# Side-chain substitutions in a minibinder for ribosomal protein uL13

The target is the bacterial large ribosomal subunit protein uL13.

Target sequence: MTTIERQTHKLDATDQILGRLATKIATLLRGRHKSSFVYHQDCGDAVIIANAKAIKVTGKKLAQKTYYRHSGYPGNLKEITLETMLEKHPDRVITLAVRNMLPKNRLRQHWMKRLTFKNDSNG

Starting minibinder sequence: DEDDDEYSEEERERFRRAFERLRDAIREAMERVRRRGGSEEDAELLIYLLVGIHVIRDLMEAGDYRLARRKLRRAERRFRRYLRQ

Computed backbone of the complex, before any changes:
């Protein structure tokens, strides 16, 4: 009798490098760390990220580089950089990084649902 | 994990050039969306790819060249599909 048990992993993003943390999260969400991993079942675990705002991004010069110039469209004059996204939406940045690390298949959306963030506004 | 992905100097340089080409192409596409407009879906895809570029760089700097190369190839395929739509 095989039973799928889901564990919950709490990871602290403080001083973690974005790409390396995203790789670890992806492994946990897929269940690839488990000896009981099987392809036809979603055996992945849940992951809760603490201190998302403290995530470290290497290549400081690249992270601060402006990707958008001022646009003639209605809206803000704000320029989008990775640094700005980390200030305003650190959970979004980590979520996108993890999605980049996961295989593109129908299970991905289920895996991503188990990624949550421990913030004041956690739903 | 990281281990012994031994790439020749030539292979590493080719990878770096491919990485830089993709990074610059994504930046150019984002600039075109800014200047000429595009769907919100286009903007979201380009931001997703941009975050992916930073992930790839982090993997390269950590010595995970095999994983970084695999993710670069995936990002290149996704961006080419965007360009063909």
């Amino acid at each position: 009798m095989t039973t799928i048990e889901r564990q919950t992993h709490k990871l602290d993003a403080t001083d973690q490098i974005l790409g390396r943390l995203a790789t670890k999260i992806a492994t946990l969400l897929r269940g690839r760390h488990k000896s009981s991993f099987v392809y036809h079942q979603d055996c992945g675990d849940a992951v809760i990220i603490a201190n998302a705002k403290a995530i470290k991004v290497t290549g400081k010069k690249l992270a601060q580089k402006t990707y958008y110039r001022h646009s003639g469209y209605p809206g803000n004059l704000k320029e989008i950089t990775l640094e700005t996204m980390l200030e305003k939406h650190p959970d979004r940045v980590i979520t996108l990084a993890v999605r980049n690390m996961l295989p593109k298949n129908r299970l991905r959306q289920h895996w991503m649902k188990r990624l949550t963030f421990k913030n004041d506004s956690n739903g | 994990d990281e281990d012994d992905d031994e790439y020749s100097e030539e292979e590493r340089e080719r990878f770096r050039r491919a990485f830089e080409r993709l990074r610059d192409a994504i930046r150019e596409a984002m600039e075109r969306v800014r200047r000429r407009g595009g769907s919100e879906e286009d903007a979201e895809l380009l931001i997703y790819l941009l975050v992916g570029i930073h992930v790839i760089r982090d993997l390269m700097e950590a010595g995970d060249y095999r994983l970084a190369r695999r993710k670069l190839r995936r990002a290149e395929r996704r961006f080419r599909r965007y360009l063909r739509q």

All structures and outcomes described here are computational predictions, and none has been measured in the laboratory.

1. Substituting Arg34 to Asp and Arg36 to Tyr, both in the binder's first helix, gives a design that ranks far lower. In the starting design, which remains the working design, Arg34 lies against Tyr68 of the target, while Arg36 has no lasting contact. The new sequence cannot be placed on the target with confidence. A short, charged aspartate may be a poor partner for the tyrosine ring, although Tyr36 could also be responsible.

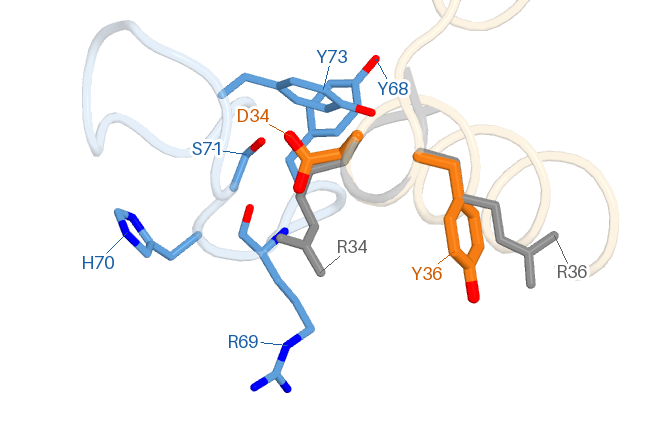
Arg34 to Asp and Arg36 to Tyr, overlaid on the earlier pose near target Tyr68, His70 and Tyr73, with old side chains in gray, new ones in orange and target residues in blue. Throughout, dashed lines are the polar contacts of just the one model drawn; the discussion ignores those that don't recur across predictions.

2. Glu44 to Asp and Tyr48 to Phe, in the second helix, have a negative predicted effect. Tyr48 rests on the target's Arg99 and Asn100 and forms a backbone hydrogen bond to Asn100, whereas Glu44 has no consistent partner at this stage. No reliable pose emerges, and the pair is dropped. Phenylalanine retains the ring and the backbone, so the shortened acid may be the costlier change.

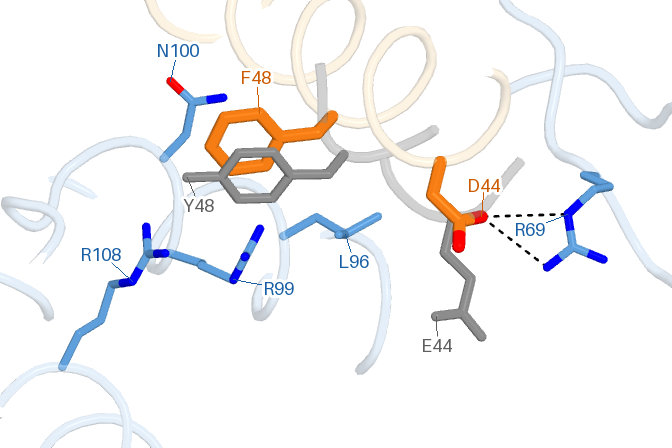
Tyr48 to Phe and Glu44 to Asp, with target Arg69, Leu96, Arg99, Asn100 and Arg108.

3. With Leu50 to Arg in the second helix and Leu67 to Ile in the third, the design is a poorer predicted binder. The original leucines make nonpolar contacts with the target, Leu50 with Tyr67 and Leu67 with Met101, and both are retained. The substituted binder's position is uncertain. Arginine may bring an unwelcome charge into the packed interface, and the branching of isoleucine may fit less well against methionine.

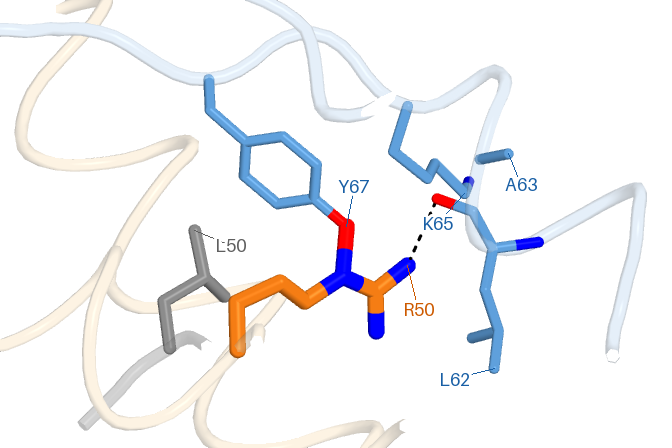
Leu50 to Arg beside target Leu62, Ala63, Lys65 and Tyr67.

4. Arg27 to Glu in the first helix and Arg81 to Asp in the third are predicted to diminish binding. Each arginine sits near a like charge on the target, Lys65 and Lys104 respectively, yet neither acid forms a salt bridge in its place. Glu27 touches target Leu62, giving up the arginine's packing against Lys65 and Tyr67, and Asp81 finds no steady partner. Elsewhere, binder Ile47 gains a contact with target Ile80 and a hydrogen bond to target Thr58 from Glu61 gives way to one from His54. The lost packing may outweigh any relief of repulsion, and the arginines stay.

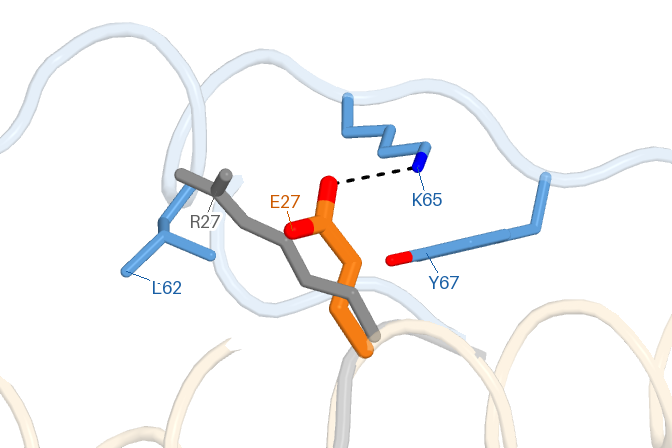
Arg27 to Glu near target Leu62, Lys65 and Tyr67, with the old binder superimposed on the new pose.

5. The design carrying Leu50 to Phe and Leu59 to Met, both in the second helix, ranks much lower and is discarded. Leu50 normally meets the target's Tyr67, while Leu59 only grazes its Gly19 and Thr23. Although both replacements are hydrophobic, the complex is no longer modelled with confidence. Shape may therefore matter as well as polarity, with too little room for a rigid ring or a longer chain.

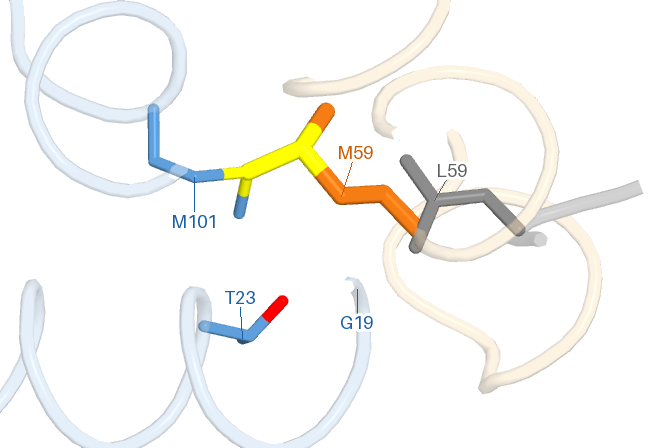
Leu59 to Met with target Gly19, Thr23 and Met101.

6. Glu31 to Arg in the first helix and Lys71 to Gln in the third are predicted to boost binding greatly, and this becomes the working design. Position 31 has no stable target contact before or after. Lys71 hydrogen-bonds to the backbone of target Met101; Gln71 still packs against that residue but bonds to the backbone of Asn100. Binder Arg74 exchanges its bond to the Leu102 backbone for one to Met101 and leaves Pro103. At the target's Thr58, Asp58 gains a bond to the backbone while Glu61 loses its hydrogen bond and simply packs. A neutral amide plausibly suits this basic region better than lysine, though an indirect contribution from Arg31 cannot be excluded.

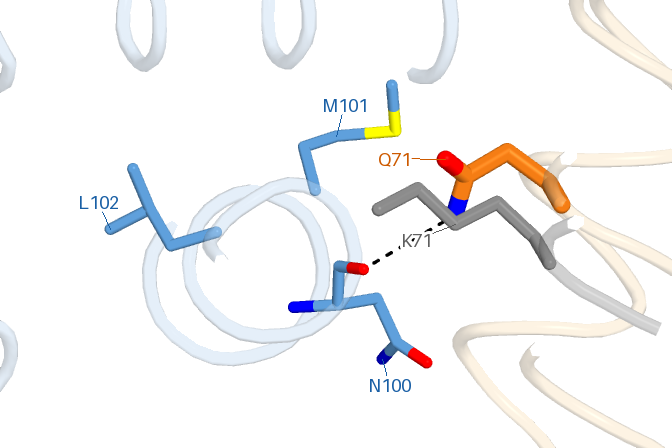
Lys71 to Gln beside target Asn100, Met101 and Leu102.

7. For Glu44 to Asp combined with Gln71 to Phe, the predicted effect is strongly negative. In the working design, which is unchanged, Glu44 now forms a salt bridge with the target's Arg92. Aspartate may be too short to reach it, and a phenylalanine side chain cannot reproduce the hydrogen bond from Gln71 to the target backbone. No dependable pose is available to separate these explanations.

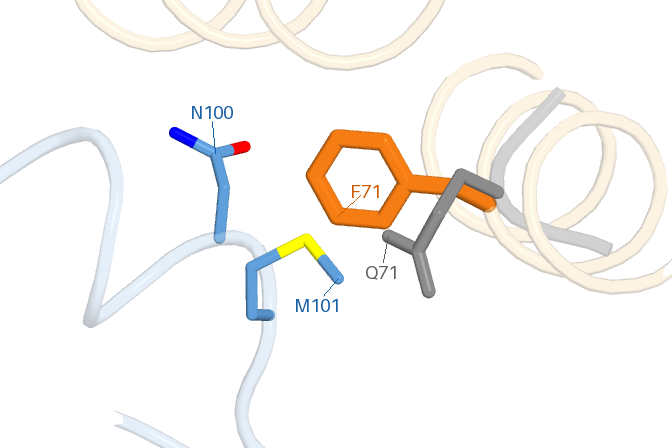
Gln71 to Phe with target Asn100 and Met101.

8. Asp58 to Ile in the second helix, together with Gln71 to Ser, yields a much poorer predicted binder, and neither is kept. Asp58 nestles against the target's Ile17 and Gly19, hydrogen-bonding to the Gly19 backbone and to both the backbone and side chain of Thr58. Isoleucine has no polar group to sustain that network, and serine may fall short of the Asn100 backbone reached by Gln71. These remain inferences, since the new binding geometry is unresolved.

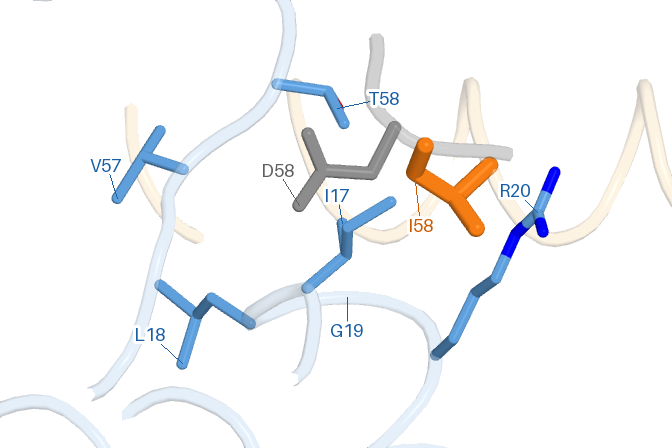
Asp58 to Ile among target Ile17, Gly19, Arg20, Val57 and Thr58.

9. Arg23 to Gln in the first helix and Arg57 to Lys in the second leave the ranking essentially unchanged. Gln23 lies against the target's Leu62 just as the arginine does. Arg57 only brushes target Thr58, Gly59 and Leu62, whereas Lys57 settles onto Leu62. These contacts probably need an aliphatic stretch of side chain more than a particular end group. The working design keeps both arginines.

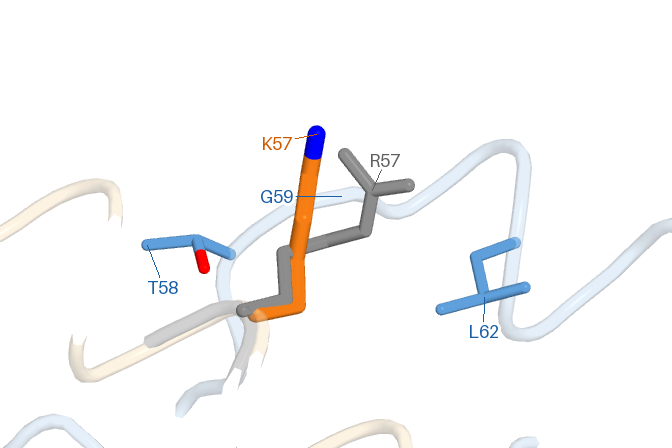
Arg57 to Lys near target Thr58, Gly59 and Leu62.

10. Introducing Gly52 to Arg and Glu61 to Leu into the second helix is predicted to diminish binding sharply. Gly52 lies just within reach of the target's Asn100, and Glu61 rests on its Thr58; both are retained. The altered binder has no well-defined placement. A large arginine may crowd the space that glycine leaves open, while leucine would offer nothing polar to the threonine hydroxyl.

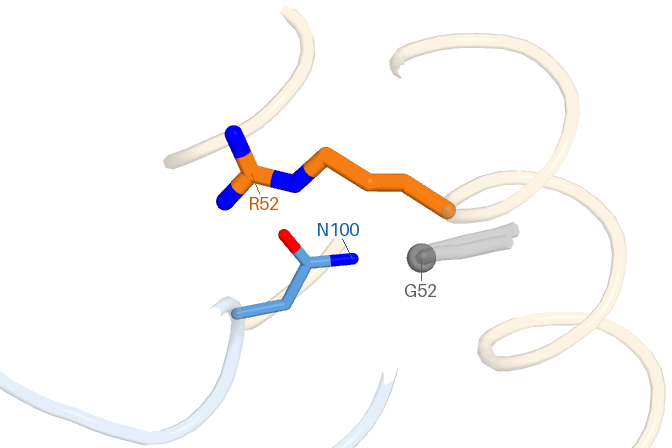
Gly52 to Arg next to target Asn100.

11. Leu59 to His and Glu61 to Trp produce a design that ranks far lower and is set aside. Leu59 has only glancing contact with target Gly19 and Thr23, and Glu61 packs against target Thr58. No convincing complex is predicted with the rings in place. Histidine may disturb the nonpolar packing around position 59, or tryptophan may be too bulky for the threonine's loop.

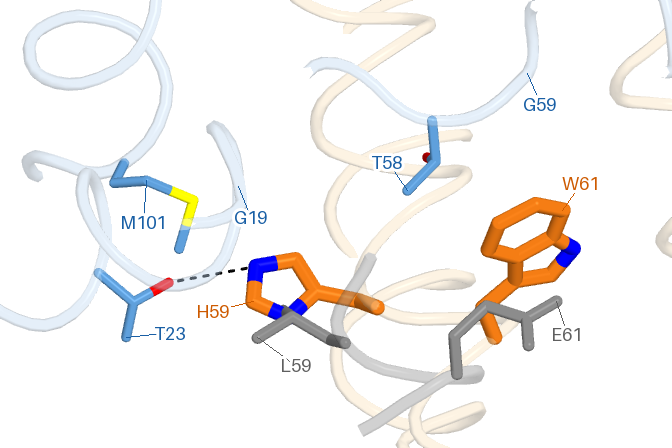
Leu59 to His and Glu61 to Trp, with target Gly19, Thr23, Thr58, Gly59 and Met101.

12. With Tyr48 to Phe and Glu61 to Asp, the design ranks higher and becomes the working design. Phe48 preserves the packing on target Leu96, Arg99 and Asn100 and the backbone bond to Asn100, losing the hydrogen bond that Tyr48 makes to Arg108 in the preceding working design. Asp61 both packs against and hydrogen-bonds to target Thr58, where glutamate only packs. Binder Arg74 also gains a bond to the Asn100 backbone. The shorter acid may be better positioned for the threonine, although the two substitutions are not separated here.

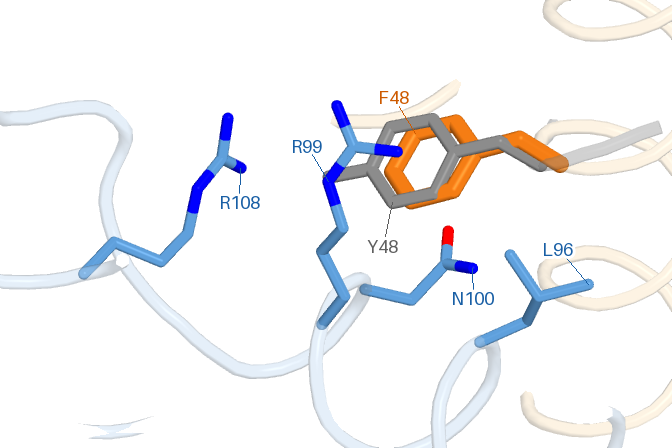
Tyr48 to Phe against target Leu96, Arg99, Asn100 and Arg108.

13. The predicted effect of Val51 to Ala and Arg57 to Lys is markedly negative, and the pair is rejected. Val51, in the second helix, fits against the target's helical residues Leu96 and Ala97, while Arg57 merely skims its Thr58 and Gly59. The new pose is unreliable. Because Lys57 is tolerated in design 9, suspicion falls on alanine, which could leave a cavity in the hydrophobic contact.

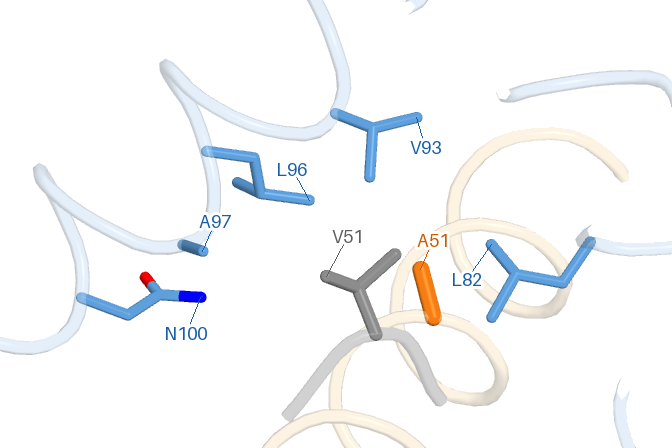
Val51 to Ala with target Leu82, Val93, Leu96, Ala97 and Asn100.

14. Changing Phe48 to Leu and Asp61 to Asn makes a far poorer predicted binder, so the working design stands. The binder can no longer be confidently located on the target. Leucine lacks the flat face that Phe48 presents to target Leu96, Arg99 and Asn100, and neutral asparagine may accept the hydrogen bond from target Thr58 less well than aspartate. Either loss could account for the result.

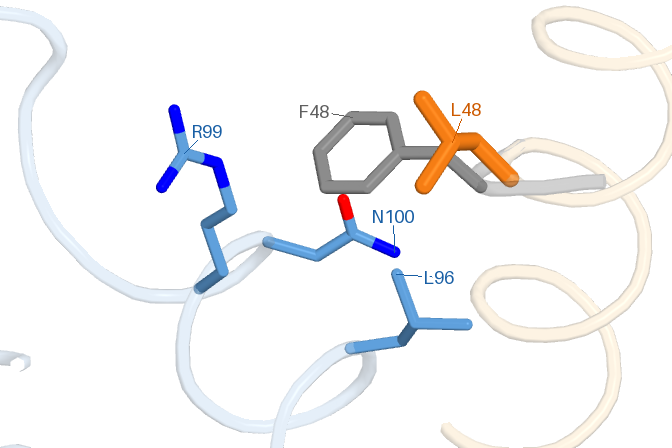
Phe48 to Leu beside target Leu96, Arg99 and Asn100.

15. Glu40 to Arg, in the second helix, and Phe48 to Tyr rank about level with the working design and are not adopted. Position 40 packs against the target's His70 with either charge. Tyr48 makes the same contacts as phenylalanine, and binder Met30 loses touch with target Tyr67. The hydroxyl thus appears to matter little, which suggests, without proving it, that Asp61 underlies the gain in design 12.

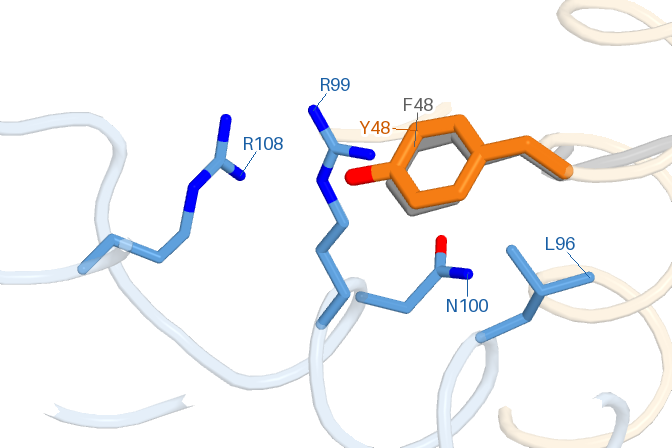
Phe48 to Tyr with target Leu96, Arg99, Asn100 and Arg108.

16. Arg34 to Leu and Gly37 to Ser, the latter in the loop after the first helix, have a roughly neutral predicted effect. Leu34 takes over the arginine's contact with target Tyr68, and position 37 has no regular target contact with either residue. The tyrosine seems to need a hydrocarbon surface rather than a positive charge, consistent with the result for aspartate in design 1. The working design is left as it is.

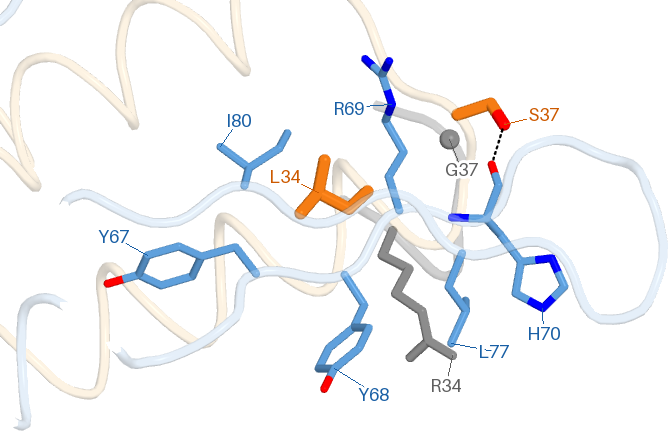
Arg34 to Leu and Gly37 to Ser near target Tyr67, Tyr68, His70, Leu77 and Ile80.

17. Phe48 to His and Ala62 to Trp, both in the second helix, are predicted to diminish binding severely and are not carried forward. Phe48 covers target Leu96, Arg99 and Asn100, and the small Ala62 sits against target Arg20. The modelling yields no trustworthy arrangement for the substituted binder. Histidine's smaller, more polar ring may cover its patch poorly, and tryptophan may not fit beside the arginine.

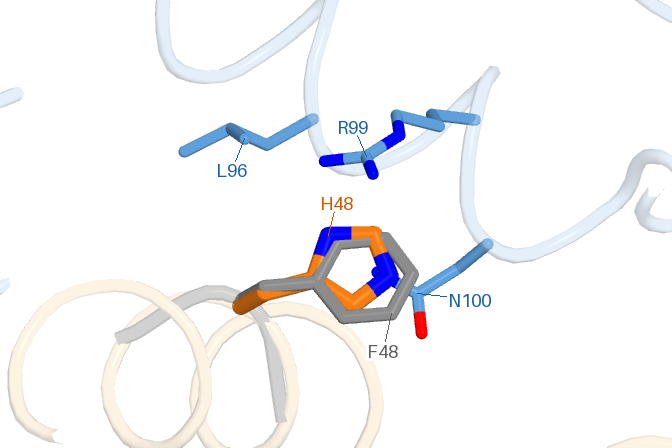
Phe48 to His, overlaid on the earlier pose, with target Leu96, Arg99 and Asn100.

18. The combination of Arg34 to Leu and Leu59 to Pro ranks lower and is not retained. The binder adopts a different pose: position 34 moves from the target's Tyr68 to its Ala26, Thr27 and Met101, while position 59 leaves Gly19, Arg20 and Thr23 to graze Tyr68, Arg69 and His70. Since Leu34 is tolerated in design 16, the likelier cause is proline, which lacks a backbone amide hydrogen and may distort the second helix.

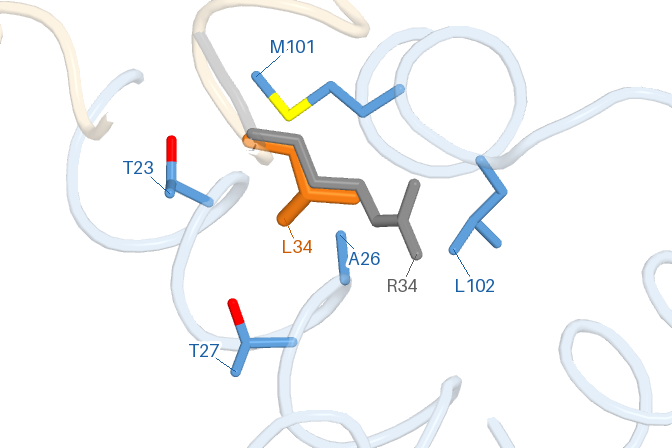
Arg34 to Leu near target Ala26, Thr27 and Met101, with the old binder superimposed on the new pose.

The best overall is design 12, which carries Glu31 to Arg, Tyr48 to Phe, Glu61 to Asp and Lys71 to Gln. It ranks far higher than the starting design, and its interface is predicted with confidence.

Final minibinder sequence: DEDDDEYSEEERERFRRAFERLRDAIREAMRRVRRRGGSEEDAELLIFLLVGIHVIRDLMDAGDYRLARRQLRRAERRFRRYLRQ

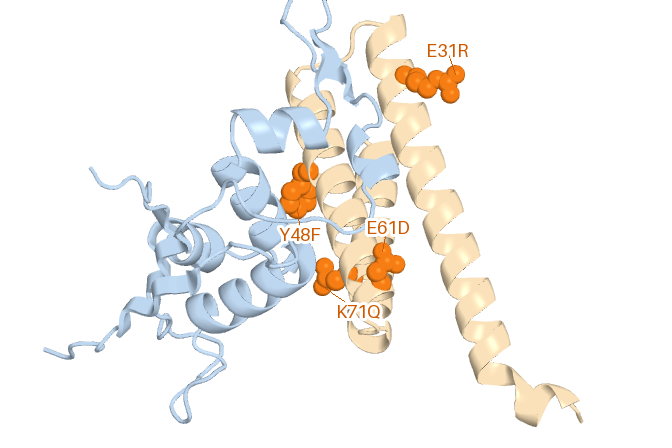
The final complex, with the target in pale blue, the binder in pale orange and side chains that differ from the start as orange spheres.

The predictions favor an intact second helix carrying most of the interface. Its nonpolar positions call for phenylalanine or tyrosine at 48 against target Leu96, Arg99 and Asn100, valine at 51 against Leu96 and Ala97, and leucine at 50 against Tyr67. Binder Ile47, His54 and Val55 complete this surface but are not varied. Its preferred polar anchors are aspartates at 58 and 61 for the target's Gly19 backbone and Thr58, and a full-length glutamate at 44 for Arg92. On the flanking helices, the favored arrangement has glutamine at 71 bonding to the target's Asn100 backbone, supported by Arg74 and Arg78, leucine at 67 against Met101, and arginine or leucine at 34 against Tyr68. Positions 23, 37, 40 and 57 appear more permissive.

Because the substitutions come in pairs, individual penalties remain inferences. With that qualification, the predictions argue against bulky residues at 52, 61 and 62, a smaller side chain at 51, replacing Leu59 (particularly with proline), removing the polar groups at 58 and 71, and reversing charges at the expense of packing.